# A nanobody against a SpoIIAA-like protein

Our target was a SpoIIAA-like protein from Flavobacteriaceae, possibly just one domain of it. Its site was a largely hydrophobic surface of helices and loops, fringed with charged residues.

Target sequence: MLDISNSTMVIEPLKVLDTEIGEIKIYDNLIIMEGKEDSLFSFRTGIFILLNLISQVGIRPVVYISNRVNNYSVDPNDYKYLEMIPNLKGIAVVSYSDWAKNAAKLEKRFYKKPFETFGSLDEAKEWASSLLE

Starting nanobody: QVKLQQSGGGLVQPGGSLRLSCAASESILSLSLYGWYRQAPGNQRELVATITSNGLTYYADSVKGRFTISRDNAKNTVYLQMNNLEPGDTAVYYCNLLVLERPSDIDEYWGQGTQVTVSS

Numbering ran sequentially along each chain, not by an antibody scheme. At the outset, the nanobody's CDR3 lay against the target's Arg44, Phe48 and Tyr81, CDR2 covered its Pro86 loop, and all three CDRs and the framework met its Met84.

Nothing was measured in a lab: the structures, and the verdict on each effect, came from computation. Each mutant was built from, and compared with, the best design so far, which I'll call the parent.

## 1. N54R/P103T

We begin with N54R/P103T, whose predicted effect was strongly negative. The binder's Asn54 had only grazed the target's Ser55 and Gly58, while Pro103 had rested on the target's Phe48. No reliable complex emerged. Losing proline's rigid ring may have loosened CDR3, but the bulky arginine could also have been responsible.

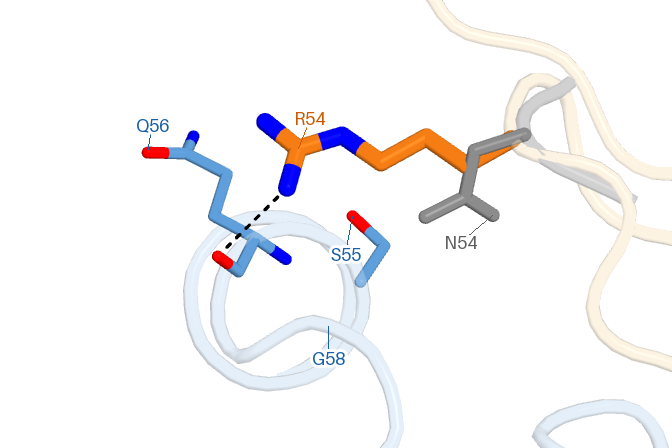
N54R near target Ser55, Gln56 and Gly58, with the old side chain gray, the new one orange and target residues blue. Dashes in these pictures mark polar contacts in a single prediction; the text goes by what most predictions agree on, which may be fewer bonds.

## 2. L56I/L100V

With L56I/L100V, predicted affinity was far lower. In CDR2, Leu56 had sat against the target's Ile59, Pro86 and Asn87; in CDR3, Leu100 had covered the target's Phe48 and Leu51. The mutant could not be placed with confidence. Both replacements were hydrophobic but branched close to the backbone, so shape may have mattered.

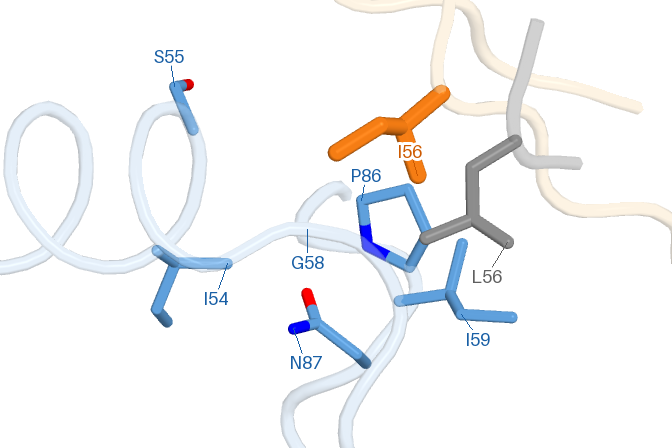
L56I beside target Ile59, Pro86 and Asn87.

## 3. Y34V/R102S/P103S/D105N

Y34V/R102S/P103S/D105N was expected to reduce affinity sharply. The binder's Tyr34 and Arg102 had been marginal contacts, but Pro103 had leaned on the target's Phe48, and Asp105 had formed a salt bridge with the target's Arg44. With four mutations and no trustworthy pose, the cause stayed open, although Pro103 had again been replaced.

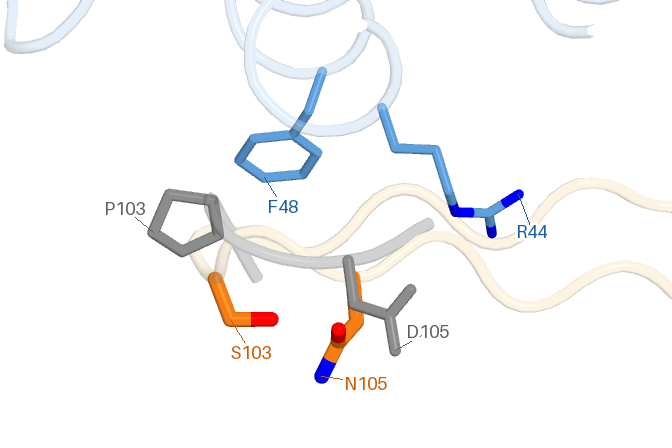
P103S and D105N with target Arg44 and Phe48.

## 4. D105W/I106D

For D105W/I106D, the predicted effect was heavily negative, and the pose was uncertain. Beside the Asp105 salt bridge, the binder's Ile106 had hydrogen-bonded through its backbone to the target's Arg44 and nestled against Ile47 and Tyr81. Burying aspartate there would plausibly be costly, though the tryptophan was not tested alone.

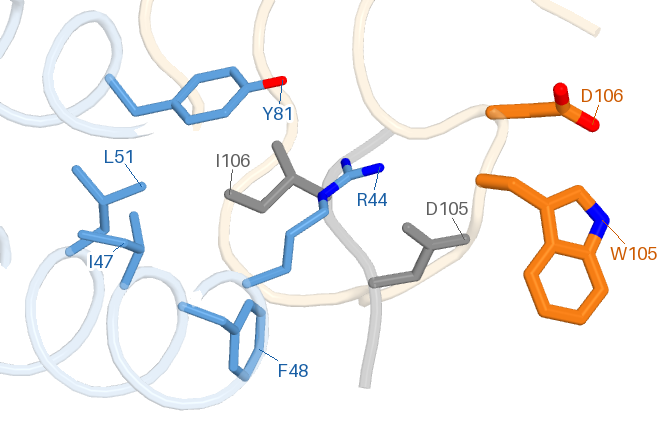
D105W and I106D overlaid on the parent's pose, near target Arg44, Ile47 and Tyr81.

## 5. Y58W/E101R

Y58W/E101R was expected to enhance affinity, and this mutant became the parent. Like the tyrosine before it, Trp58 in CDR2 lay against the target's Pro86 and Lys113. Position 101 in CDR3 only brushed the target's Phe48, whatever its charge. The larger ring may have covered the proline better, but the contact partners were unchanged and did not explain the gain.

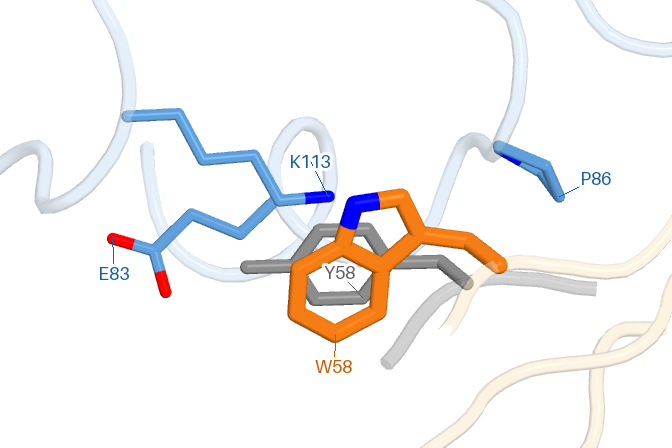
Y58W with target Glu83, Pro86 and Lys113.

## 6. L98V/L100P

Predicted affinity was higher with L98V/L100P, and both CDR3 mutations were carried forward. Val98 kept the leucine's contacts with the target's Tyr81 and Met84. Pro100 held on to the target's Phe48 and Leu51, giving up a contact with Asn52 that Leu100 made in the parent. Meanwhile, the binder's Pro103 reached the target's Thr45. Perhaps a more compact, stiffer loop sat better against these helices.

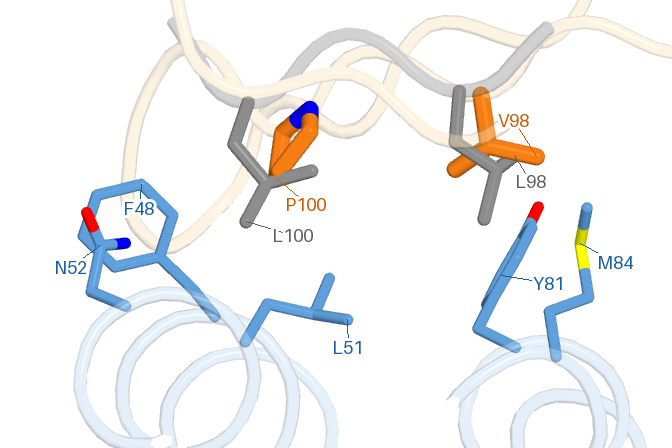
L98V and L100P facing target Phe48, Leu51, Tyr81 and Met84.

## 7. W58Q/P100L

Next came W58Q/P100L, with a large negative predicted effect and no dependable pose. It removed the binder's aromatic ring from the target's Pro86 and Lys113, and its proline from the target's Phe48 and Leu51. Leucine had been workable at 100 earlier, so I would suspect the glutamine, although Leu100 had never been paired with Val98.

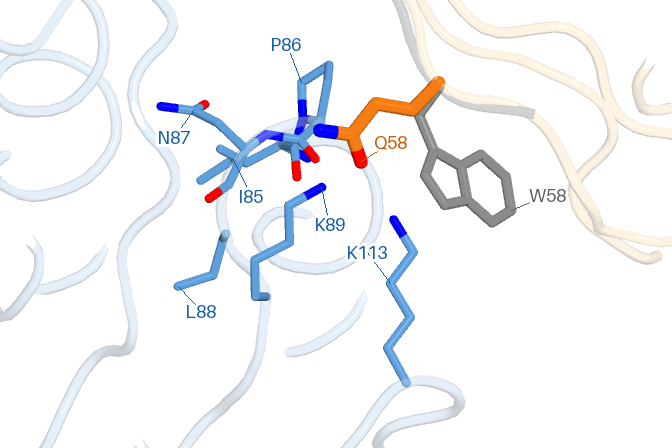
W58Q superimposed on the parent's pose, near target Pro86 and Lys113.

## 8. Y34P/T57D

Y34P/T57D was expected to reduce affinity greatly. The binder's Tyr34 and Thr57 had scarcely reached the target's Met84 and Pro86, respectively, so lost contacts hardly explained why no convincing complex formed. Proline might have disturbed the strand leading out of CDR1.

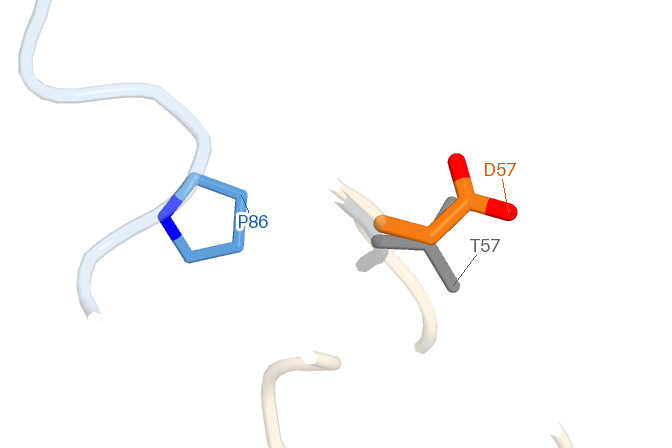
T57D laid onto the parent's pose beside target Pro86.

## 9. L33Y/G35M

Predicted affinity was much lower for L33Y/G35M. In CDR1, Leu33 had pressed against the target's Met84, with Gly35 just within reach of it. Both mutations added bulk around that methionine. Crowding was a reasonable guess, but there was no reliable structure to check.

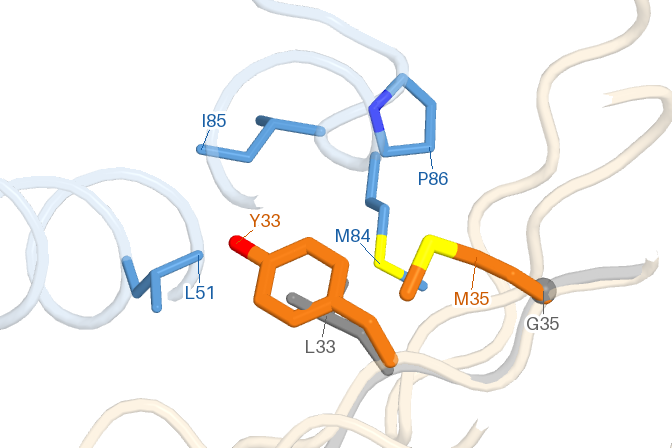
L33Y and G35M on the parent's pose, near target Met84, Ile85 and Pro86.

## 10. L31I/L33P

The predicted effect of L31I/L33P was also strongly negative, with the placement unresolved. The binder's Leu31 had touched the target's Asn52 and Ser55, and Leu33 its Met84. Branching at 31 or proline at 33 may have distorted CDR1. Leu33 had now been replaced in two unfavorable mutants, though never alone.

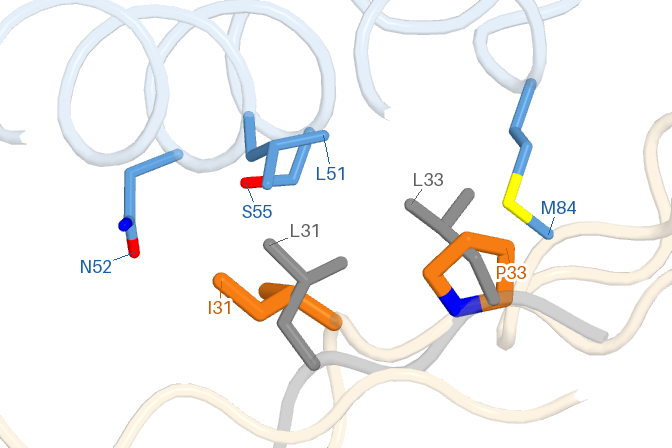
L31I and L33P overlaid on the parent's pose, with target Asn52, Ser55 and Met84.

## 11. L29T/T52I/R102S/D105R

L29T/T52I/R102S/D105R gave higher predicted affinity and became the new parent. In CDR2, Ile52 kept threonine's contact with the target's Pro86 and added Ser55. The binder's Leu33 regained the target's Ile85, and Asn54 gained a hydrogen bond to the backbone of target Ser55.

Binder positions 29 and 105 made no lasting contact before or after, since the Asp105 salt bridge had already lapsed, and 102 still only skimmed the target's Phe48. Extra hydrophobic packing by Ile52 was therefore a plausible explanation, but it was not isolated.

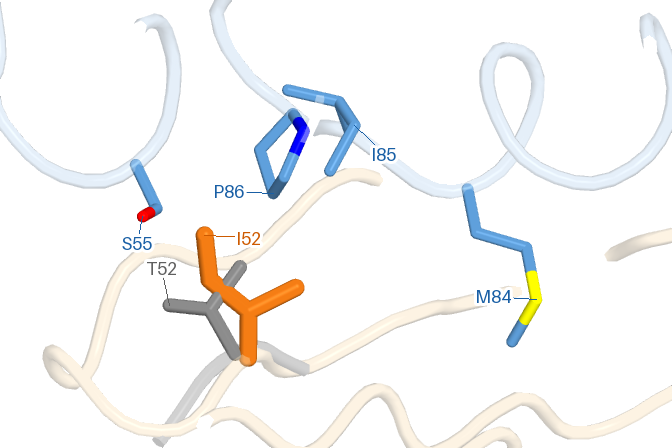
T52I with target Ser55, Met84, Ile85 and Pro86.

## 12. N96D/P100R

N96D/P100R was expected to reduce affinity substantially. The nanobody took a different pose, and its position 96 lost a faint contact with the target's Met84. Where Pro100 had covered the target's Phe48 and Leu51, Arg100 left Phe48, touched Leu51 and Ser55, and hydrogen-bonded to Asn52 and Ser55. Those new bonds apparently did not make up for what was lost.

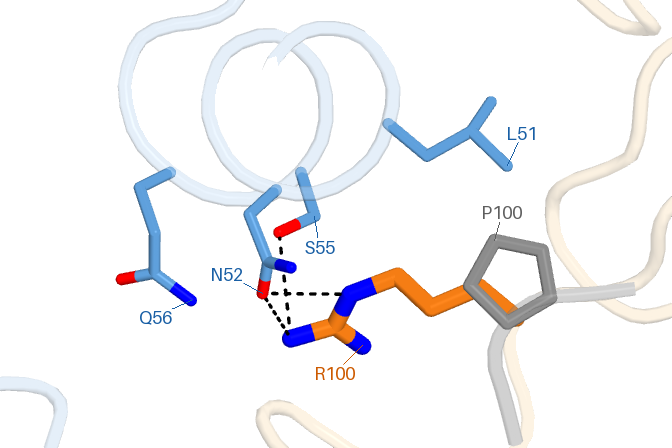
P100R near target Leu51, Asn52 and Ser55, with the old binder laid onto the new pose.

## 13. I52E/N96Y/R101F/S102G

For I52E/N96Y/R101F/S102G, predicted affinity was far lower, and no credible pose was found. Of these binder residues, only Ile52 had made firm contacts, with the target's Ser55 and Pro86. A charged glutamate probably suited that spot poorly, though the three CDR3 mutations could have contributed.

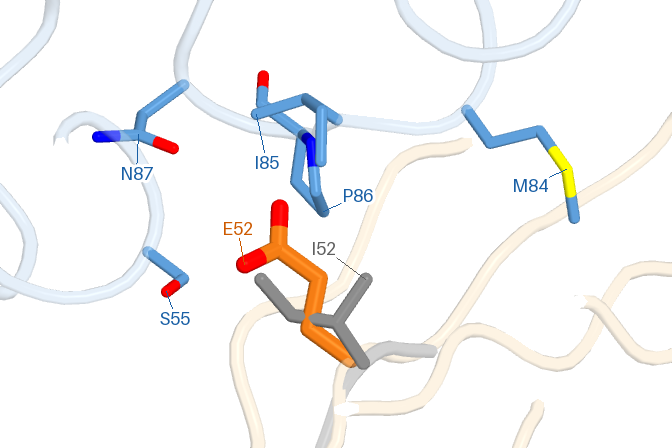
I52E superimposed on the parent's pose, beside target Ser55 and Pro86.

## 14. L56F/T57Y

The predicted effect of L56F/T57Y was negative. The binder's Phe56 retained the target's Ile59 and Pro86 but traded Asn87 for Gly58, while Tyr57, like threonine, hardly met Pro86. The binder's Leu33 also lost the target's Ile85. The bigger rings may have nudged the neighboring loops out of place.

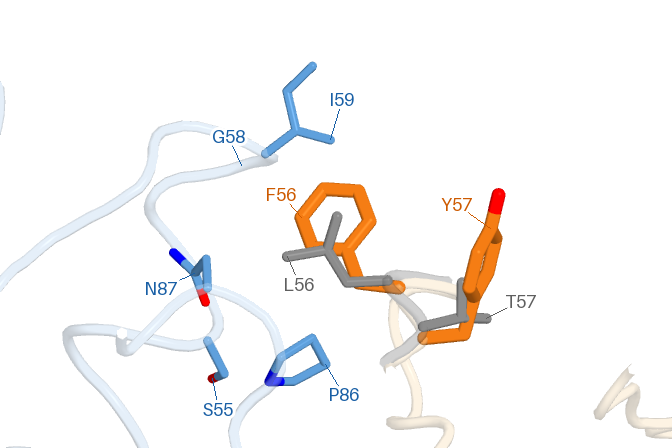
L56F and T57Y with target Gly58, Ile59, Pro86 and Asn87.

## 15. N54R/V98F

N54R/V98F was expected to reduce affinity by a wide margin. The binder's Arg54 lacked asparagine's hydrogen bond to the backbone of target Ser55. Phe98 added the target's Lys80 to its Tyr81 and Met84 contacts, but the binder's Leu47 lost target Glu83, and Ile106 lost its packing against target Arg44. The ring may have wedged the surfaces apart, although N54R had also appeared in an earlier unfavorable mutant.

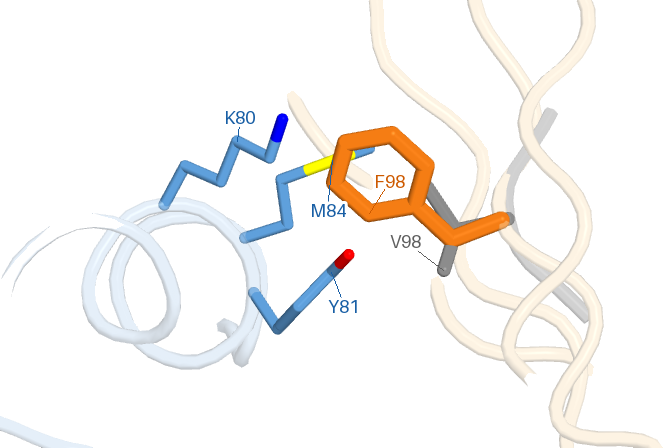
V98F facing target Lys80, Tyr81 and Met84.

## What the predictions favored

The best design was mutant 11, carrying L29T/T52I/Y58W/L98V/L100P/E101R/R102S/D105R. Its interface was confidently modelled, and its predicted affinity was far higher than at the start.

Final nanobody: QVKLQQSGGGLVQPGGSLRLSCAASESITSLSLYGWYRQAPGNQRELVATIISNGLTWYADSVKGRFTISRDNAKNTVYLQMNNLEPGDTAVYYCNLVVPRSPSRIDEYWGQGTQVTVSS

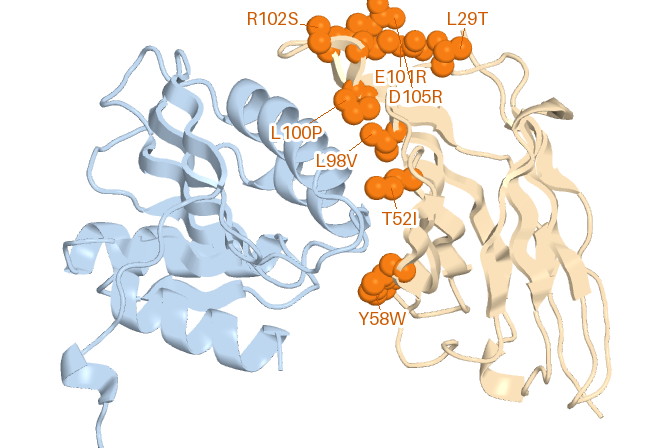
The final complex, target pale blue and binder pale orange, with side chains that differ from the start as orange spheres.

So what did this target want? The predictions favored a close hydrophobic fit at three places. Around the target's Met84, the binder used modestly sized Leu33, Leu47 and Val98, with Thr50 hydrogen-bonding to the target backbone. Over the target's Pro86, it used aliphatic Ile52 and Leu56 and aromatic Trp58. Against the target's Phe48, it used compact, rigid prolines at 100 and 103.

Around these, the binder's Leu31 met target Leu51 and Asn52, and Ile106 met target Arg44 and Tyr81. Polar binder residues finished the rim: Asn54 bonded to the Ser55 backbone, while Glu108 formed a salt bridge with target Lys80 and a hydrogen bond to Tyr81. The starting salt bridge from Asp105 appeared dispensable.

The predictions disfavored mutants with charges at binder positions 52, 100 or 106, arginine at 54, aromatic rings at 33, 56 or 98, glutamine at 58, or a small polar residue replacing Pro103. Because mutations always came in groups, each of these preferences remained an inference.